User: The target is a bacterial glyoxalase: MMKIDHVAIIVDDPEAAAKWYIEKFGAELIYADSTWAFIEFENVKLAFVVKGQHPTHLAFETTQFAEDDRVKKHRDGSESVYRRDPWGNFYELIRYNE

The starting antibody Fv, numbered sequentially along each chain, is: VH: EVQLVESGGGLVQPGKSLKLSCEASGFNIIHLDLHWVRQAPGRGLESVAYIGEVASDTKYADAVKGRFTVSRDNAKNLLFLQMNILKSEDTAMYYCAREIYNVLYWGQGTMVTVSS VL: DIQMTQSPSSLPASLGDRVTINCQASQDIRDNLNWYQQKPGKAPKLLIYYADFLEDGVPSRFSGSGSGRDSSFTISSLESEDIGSYYCQQGQESLVTFGPGTKLEIK

Here is the predicted structure of the unmutated complex.
Amino acid sequence: MMKIDHVAIIVDDPEAAAKWYIEKFGAELIYADSTWAFIEFENVKLAFVVKGQHPTHLAFETTQFAEDDRVKKHRDGSESVYRRDPWGNFYELIRYNE
Amino acid sequence: EVQLVESGGGLVQPGKSLKLSCEASGFNIIHLDLHWVRQAPGRGLESVAYIGEVASDTKYADAVKGRFTVSRDNAKNLLFLQMNILKSEDTAMYYCAREIYNVLYWGQGTMVTVSS
Amino acid sequence: DIQMTQSPSSLPASLGDRVTINCQASQDIRDNLNWYQQKPGKAPKLLIYYADFLEDGVPSRFSGSGSGRDSSFTISSLESEDIGSYYCQQGQESLVTFGPGTKLEIK
Repeated sequence: MMKIDHVAIIVDDPEAAAKWYIEKFGAELIYADSTWAFIEFENVKLAFVVKGQHPTHLAFETTQFAEDDRVKKHRDGSESVYRRDPWGNFYELIRYNE
Repeated sequence: EVQLVESGGGLVQPGKSLKLSCEASGFNIIHLDLHWVRQAPGRGLESVAYIGEVASDTKYADAVKGRFTVSRDNAKNLLFLQMNILKSEDTAMYYCAREIYNVLYWGQGTMVTVSS
Repeated sequence: DIQMTQSPSSLPASLGDRVTINCQASQDIRDNLNWYQQKPGKAPKLLIYYADFLEDGVPSRFSGSGSGRDSSFTISSLESEDIGSYYCQQGQESLVTFGPGTKLEIK
């Protein structure tokens, strides 16, 4: 059974959206700038992104990638593979190395 | 809104150097993989260089290895291509591109002409 | 490097025709295949991503299909504004590669 790591949604003001969700529902701020914000609830993380930088997506935590996967490295040391489901929605497989 | 604007192209003699810039607006490059792609006049598209979110993660086409260097300045939202030891076959329109989940979105290009 | 081929290289067609362009990769790229249109003097424009998804704002007469090594791109009814060059591109590797292009002309 895989764990949902985060949900990303598109907003026009990620910093304002992060503040609004923290005030409304409670969460911890992980990171925010004018184009990307990331907050953590008890059970899941929520990302806010501007249109044109990242699509909406679900991210699932994994420990393994396929041998032929294109693995993308992130600045925080995590690694990702991006795919789409049969209905055209993007999803991410993410591995943390901490 | 979301834009990529290349600059720094021009006429240059063989053996000389040129540095291209790409300025991003409407998004932060710090979160993205980035590309340089070129197109010689009347020819198809050819990848030149790739730089990952982690700036040390770079790849180059064989034709430019050892001569070209891609770099990024995340604080200024700039992507660069340093082109050394230019050859006539490097004559092309140079595009920068941002990558969204393995898909490229393009700037307008800057023309580089290498001629004596 | 993943090599991409594309056929035909030149495609004269009449208005209203159904046209198909084929693309082949040298190895399995799953659905990591994108299609771009380039009009003379312009930057390439994304039409189809992940083999068969239509980019926002692209007319529904454009479509794509395929997976593995073989992909195709179709215009269901050719319009005069569709003149230009069409390129497939693999996204399976960091250093992406393109098909050699198809020049679409109205005859």

Advisor: All structures and outcomes here are predicted, not measured, and real binding may differ.

User: The first trial swaps VH asparagine 28 to leucine and VL serine 94 to aspartate. Asn28 hydrogen-bonds to target Asp33 and Thr35, while Ser94 only grazes target Arg70. Would this tighten or loosen the grip?

Advisor: Tighten it, by prediction, so both swaps enter the baseline. Leu28 rests against target Asp33 and Thr35 and keeps a backbone hydrogen bond to Gln53. VL Asp94 forms a salt bridge with target Arg70, although VH Asn102 loses its hydrogen bond to target Lys72. The new charge pair plausibly helps, but neither swap can be credited alone.

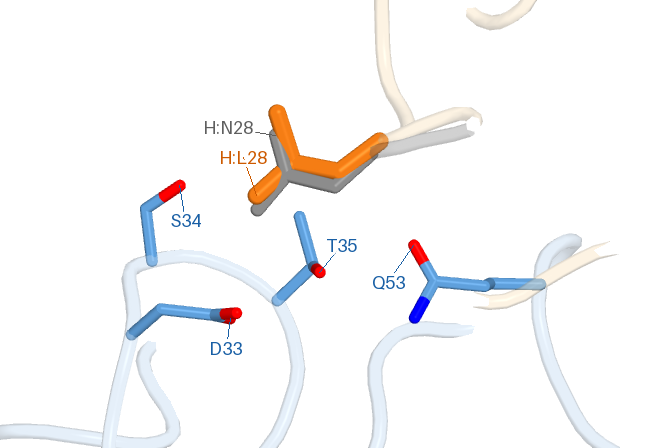
VH asparagine 28 (gray) to leucine (orange), with target Asp33, Ser34, Thr35 and Gln53 in blue. These views use one predicted model apiece and draw its polar contacts as dashes; the text counts only contacts that most of the models share.

User: Take VH leucine 32 to tyrosine with VL aspartate 31 to tyrosine. The leucine hardly reaches target Gln53, and the aspartate pairs with target Arg84. Is complex formation favoured or disfavoured?

Advisor: Disfavoured in the model, so the baseline stays. VH Tyr32 hydrogen-bonds to target Gln53, but VH Phe27 and Leu28 lose contacts with that residue. VL Tyr31 lies against target Arg84 without a salt bridge. Either change could be responsible.

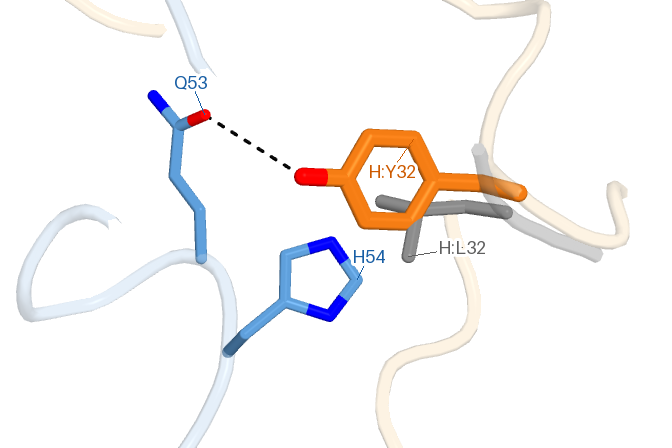
VH leucine 32 to tyrosine, with target Gln53 and His54.

User: Categorise VH glutamate 99 to glutamine: affinity-enhancing, reducing or neutral. This CDR-H3 glutamate forms salt bridges with target Arg70 and Lys72.

Advisor: Strongly affinity-reducing, as computed. Gln99 hydrogen-bonds to Arg70, but both salt bridges disappear. Since glutamine is nearly the same size, the negative charge is probably what this basic patch needs.

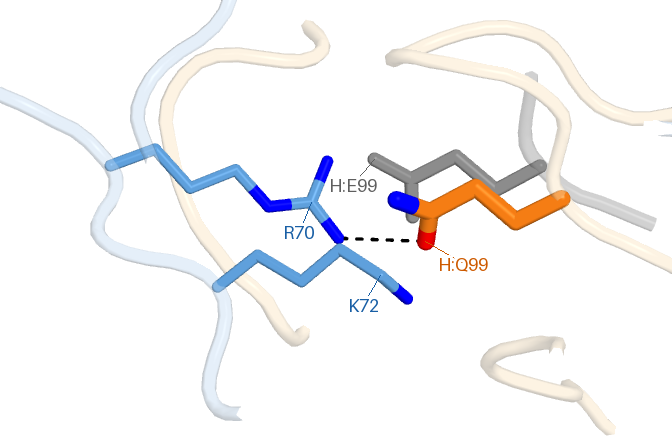
VH glutamate 99 to glutamine, with target Arg70 and Lys72.

User: What do VH arginine 98 to glutamine and VH tyrosine 101 to serine together do to the grip? Arg98 hydrogen-bonds to the backbone of target Gly52. Tyr101 sits among target Pro55, His57, Tyr82 and Phe90, hydrogen-bonding to His57.

Advisor: They are expected to loosen it. Gln98 gives up the backbone bond, and Ser101 retains only the contacts with Tyr82 and Phe90. Removing a ring probably leaves this largely aromatic pocket underfilled, though the lost arginine may also matter.

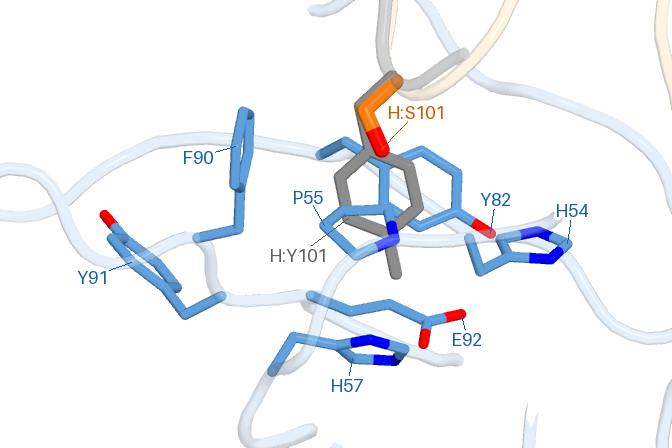
VH tyrosine 101 to serine, with target Pro55, His57, Tyr82 and Phe90.

User: Does VH glutamate 53 to tyrosine favour the complex? In CDR-H2, Glu53 lies against target His74 and Arg75, hydrogen-bonding to the histidine and the arginine's backbone.

Advisor: The prediction heavily disfavours it. Tyr53 makes similar contacts, while VH Val54 loses target Lys73 and VH Phe27 loses target Gln53. These changes hardly explain so large a drop. A smaller, acidic side chain may better suit this positively charged stretch.

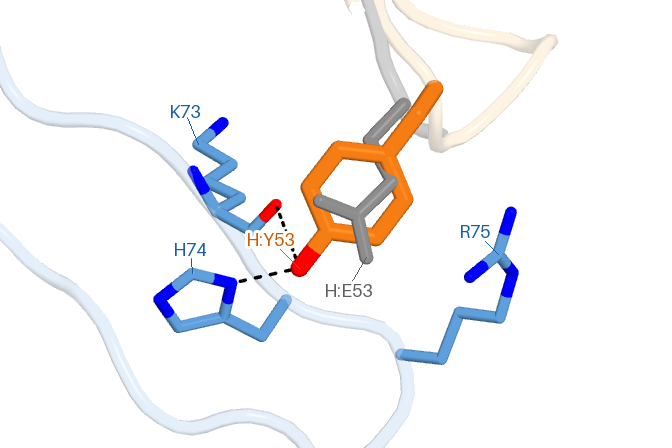
VH glutamate 53 to tyrosine, with target Lys73, His74 and Arg75.

User: How would you class VH isoleucine 100 to aspartate? Ile100 leans on target Gln53.

Advisor: Affinity-neutral in the model, so isoleucine stays. Asp100 hydrogen-bonds to target His54 instead, perhaps recovering about as much as the lost packing costs.

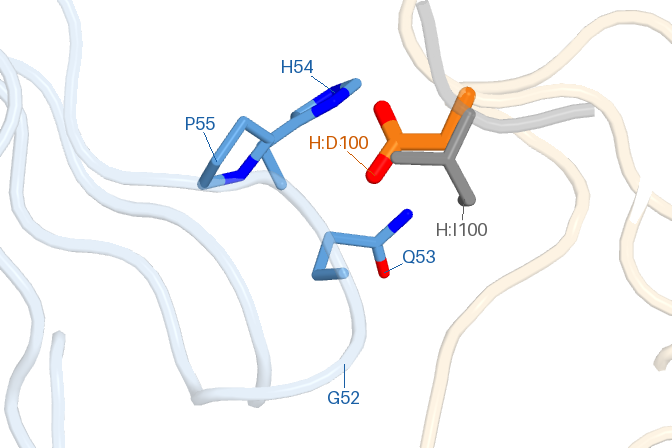
VH isoleucine 100 to aspartate, with target Gln53 and His54.

User: Would VH phenylalanine 27 to tyrosine tighten or loosen the grip? Phe27 also touches target Gln53.

Advisor: Neither, by prediction, and the swap is not kept. Tyr27 meets Gln53 in the same way, and its hydroxyl appears to find no useful partner.

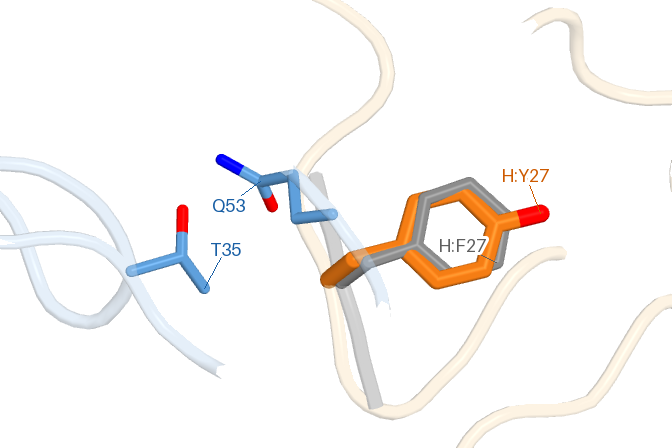
VH phenylalanine 27 to tyrosine, with target Thr35 and Gln53.

User: Is complex formation favoured by VH tyrosine 101 to phenylalanine? Tyr101 has its hydrogen bond to target His57 and its packing with Pro55, His57, Tyr82 and Phe90.

Advisor: Favoured, as modelled, and this becomes the baseline. Phe101 loses the hydrogen bond, keeps the packing and adds target His54. Together with the serine trial, this suggests that the ring matters more than the hydroxyl. Burying a hydroxyl means stripping away water, a cost that a hydrogen bond does not always repay.

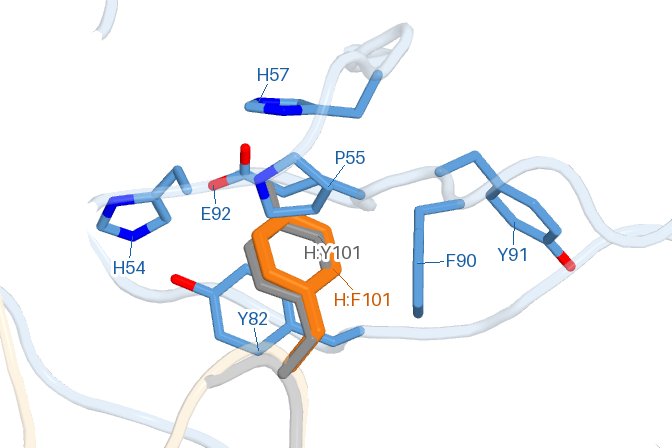
VH tyrosine 101 to phenylalanine, with target His54, Pro55, His57, Tyr82 and Phe90.

User: Categorise VL arginine 30 to proline. In CDR-L1, Arg30 pairs with target Asp68 and Asp69 but also sits near target Arg83.

Advisor: Predicted to be affinity-neutral, so arginine remains. Pro30 rests on Asp68 without either salt bridge. Relief of the repulsion from Arg83 may offset that loss.

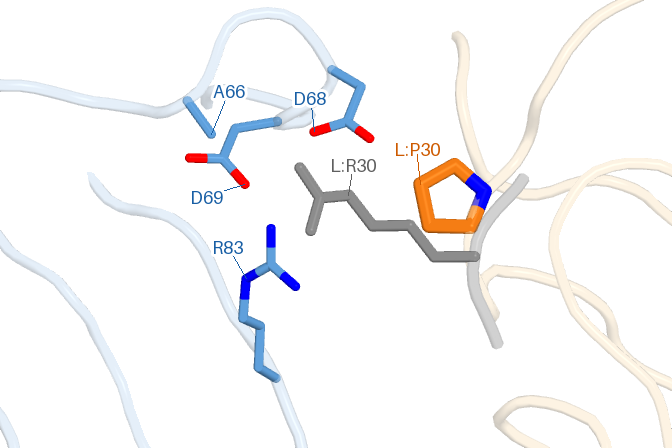
VL arginine 30 to proline, with target Asp68, Asp69 and Arg83.

User: Does VL tyrosine 50 to aspartate change the grip? This CDR-L2 ring lies along target Arg83 and Arg84.

Advisor: Little change is expected, and the baseline holds. Asp50 forms a salt bridge with Arg84, which also gains a backbone hydrogen bond with VH Phe101. These polar contacts seem only to compensate for the missing ring.

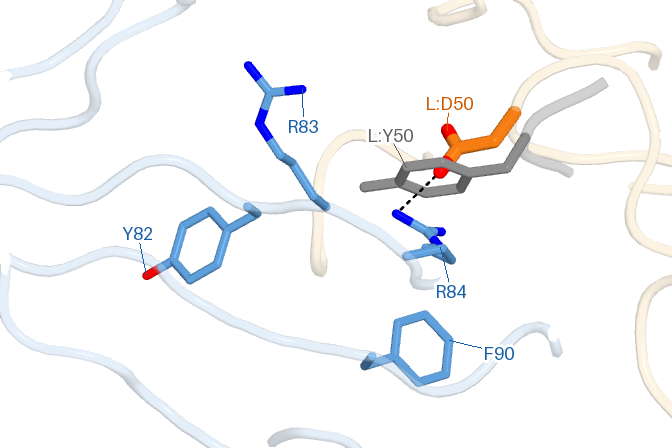
VL tyrosine 50 to aspartate, with target Arg83, Arg84 and Phe90.

User: Is the complex favoured or disfavoured by VL glutamate 93 to arginine? Glu93, in CDR-L3, just brushes target Arg70.

Advisor: Neither; predicted formation is about the same, and glutamate stays. Arg93 also scarcely meets Arg70, so the position is probably too peripheral for a charge reversal to register.

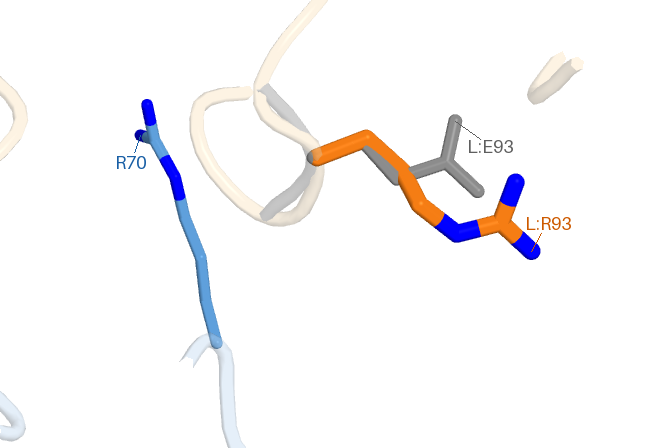
VL glutamate 93 to arginine, with target Arg70.

User: Which category fits VH leucine 32 to isoleucine? Leu32 has only marginal contact with target Gln53 and His54.

Advisor: Affinity-neutral, as computed, so it is not adopted. Ile32 is equally marginal, although VH Arg98 picks up a hydrogen bond to the backbone of target Gly52. Rebranching a side chain so loosely engaged probably changes little.

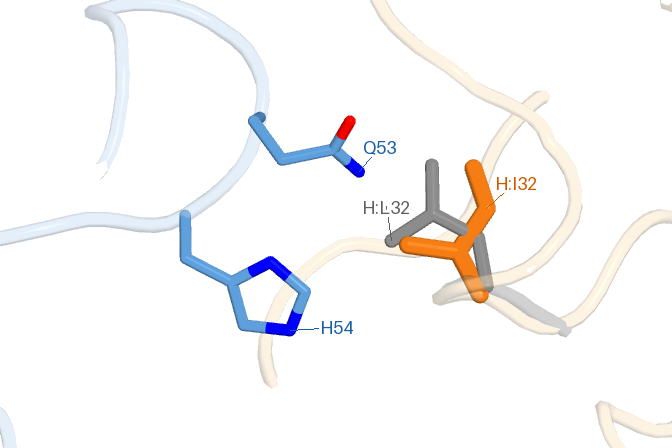
VH leucine 32 to isoleucine, with target Gln53 and His54.

User: Consider VH leucine 28 to aspartate with VH aspartate 33 to isoleucine. Leu28 contacts target Asp33 and Thr35, while VH Asp33 pairs with target Lys72. Is the grip tighter or looser?

Advisor: Looser, in the prediction. Asp28 hydrogen-bonds to Thr35 but puts a negative charge beside target Asp33. VH Ile33 touches Lys72 without a salt bridge, and VH His31 loses contacts with target Tyr31 and Asp33. Both the repulsion and the lost charge pair could contribute.

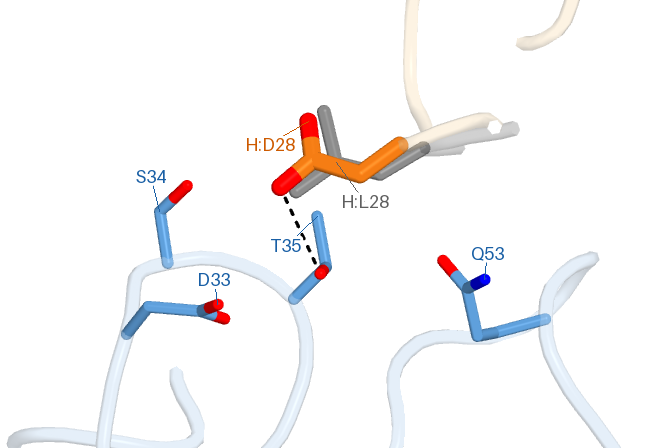
VH leucine 28 to aspartate, with target Asp33, Thr35 and Gln53.

User: Do VH isoleucine 30 to tyrosine and VL glutamate 93 to tyrosine together favour the complex? Ile30 rests against target Arg75 and makes a backbone hydrogen bond to it. Glu93 skims target Arg70.

Advisor: Formation is predicted to be strongly disfavoured. Neither tyrosine makes substantial contact, Ile30's hold on Arg75 is gone, and VH His31 loses contacts with target Tyr31 and Asp33. The losses cluster in CDR-H1, suggesting that a bulky ring fits poorly at VH 30, but the trial does not separate the swaps.

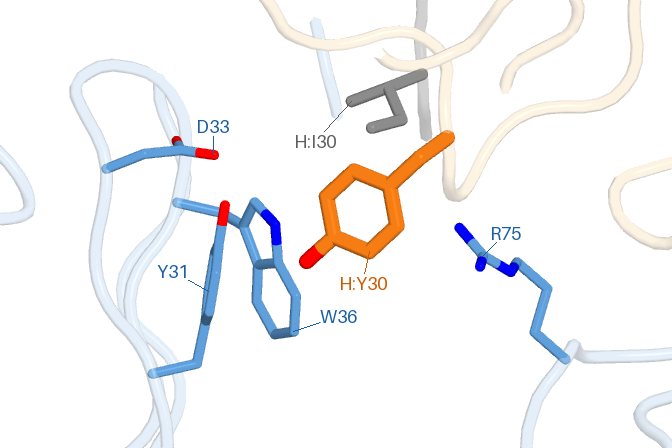
VH isoleucine 30 to tyrosine, with target Tyr31, Asp33, Trp36 and Arg75.

User: Categorise VH asparagine 102 to glutamine with VL glutamate 93 to tyrosine. Asn102 sits at the fringe of target Arg70, Lys72 and Tyr82, and Glu93 at that of Arg70.

Advisor: Affinity-reducing, by prediction. Gln102 hydrogen-bonds to the Arg70 backbone, and Tyr93 meets target Asp68. However, target Lys72 loses its salt bridge with VH Glu99 and gains one with VH Glu53. Disturbing Glu99 may be the cost, though Tyr93 appears in this weaker pair and the previous one and cannot be cleared.

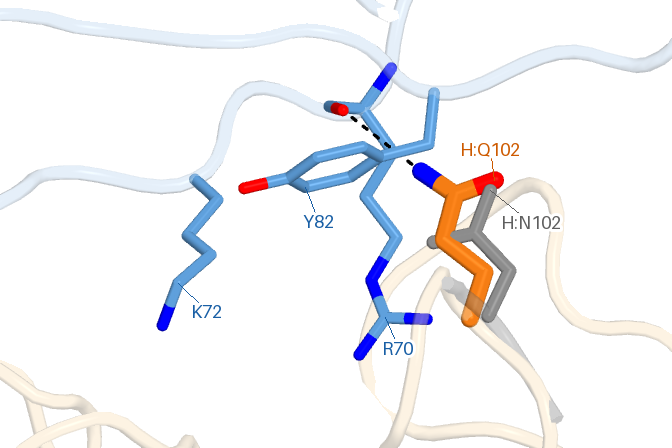
VH asparagine 102 to glutamine, with target Arg70, Lys72 and Tyr82.

User: Would VL phenylalanine 53 to glycine tighten or loosen the grip? Phe53 lies over target Arg84 and Gly88.

Advisor: Neither, according to the model, and phenylalanine stays. Gly53 hardly reaches Arg84, so the ring's packing apparently contributes little.

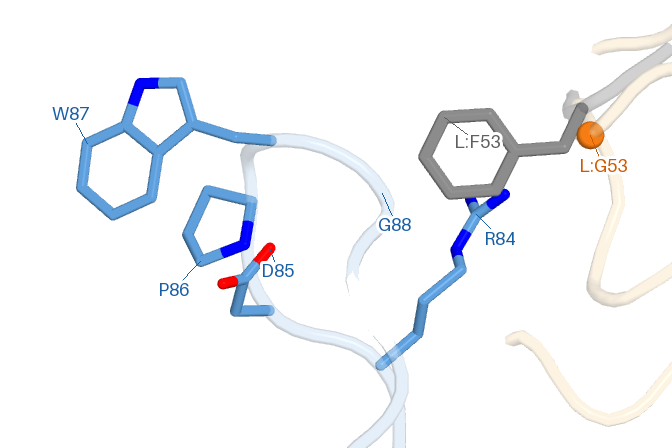
VL phenylalanine 53 to glycine, with target Arg84, Trp87 and Gly88.

User: Is complex formation favoured or disfavoured by VL tyrosine 49 to aspartate? This framework residue rests against target Phe90.

Advisor: Favoured in the prediction, and the swap joins the baseline. Asp49 forms a salt bridge with target Arg84, and VH Ile100 gains contact with target His54. Aspartate at VL 50 reaches the same arginine without benefit, so position 49 may offer better geometry or a more dispensable ring.

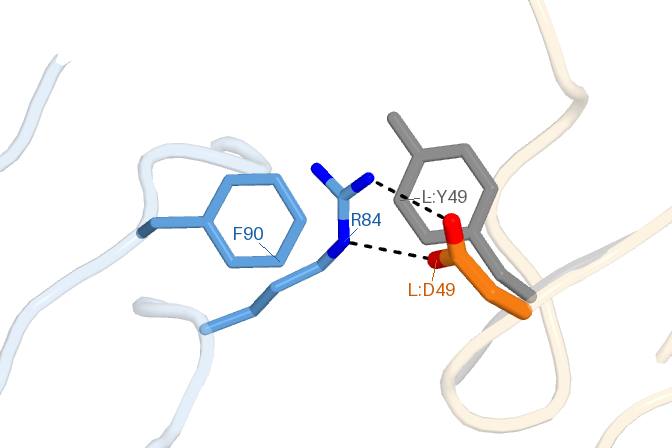
VL tyrosine 49 to aspartate, with target Arg84 and Phe90.

User: Which design is best overall?

Advisor: The one combining VH asparagine 28 to leucine, VH tyrosine 101 to phenylalanine, VL tyrosine 49 to aspartate and VL serine 94 to aspartate. It is predicted to bind far better than the start, with a confidently modelled interface.

Its sequence is: VH: EVQLVESGGGLVQPGKSLKLSCEASGFLIIHLDLHWVRQAPGRGLESVAYIGEVASDTKYADAVKGRFTVSRDNAKNLLFLQMNILKSEDTAMYYCAREIFNVLYWGQGTMVTVSS VL: DIQMTQSPSSLPASLGDRVTINCQASQDIRDNLNWYQQKPGKAPKLLIDYADFLEDGVPSRFSGSGSGRDSSFTISSLESEDIGSYYCQQGQEDLVTFGPGTKLEIK

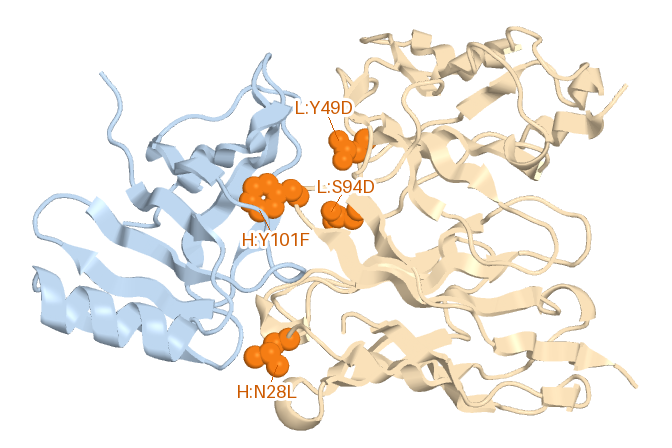
The final complex, with the target pale blue, the binder pale orange and the changed side chains as orange spheres.

User: What does this target want from a binder?

Advisor: The predictions favour acidic side chains facing its basic residues: VH Glu99 at target Arg70 and Lys72, VH Glu53 at target His74 and Arg75, and VL Asp49 at target Arg84. VH Asp33 and VL Asp94 fit that pattern, though their evidence comes from paired swaps. They also favour a nonpolar aromatic ring at VH 101, among target His54, Pro55, His57, Tyr82 and Phe90, and, less certainly, aliphatic residues at VH 28 and 30.

The predictions argue against neutralising VH 99 or putting tyrosine at VH 53. Paired trials also caution against shrinking VH 101, enlarging VH 30, removing the acid at VL 31 or placing one beside target Asp33. A new hydrogen bond or salt bridge is not enough in itself, and should be weighed against the contacts it displaces.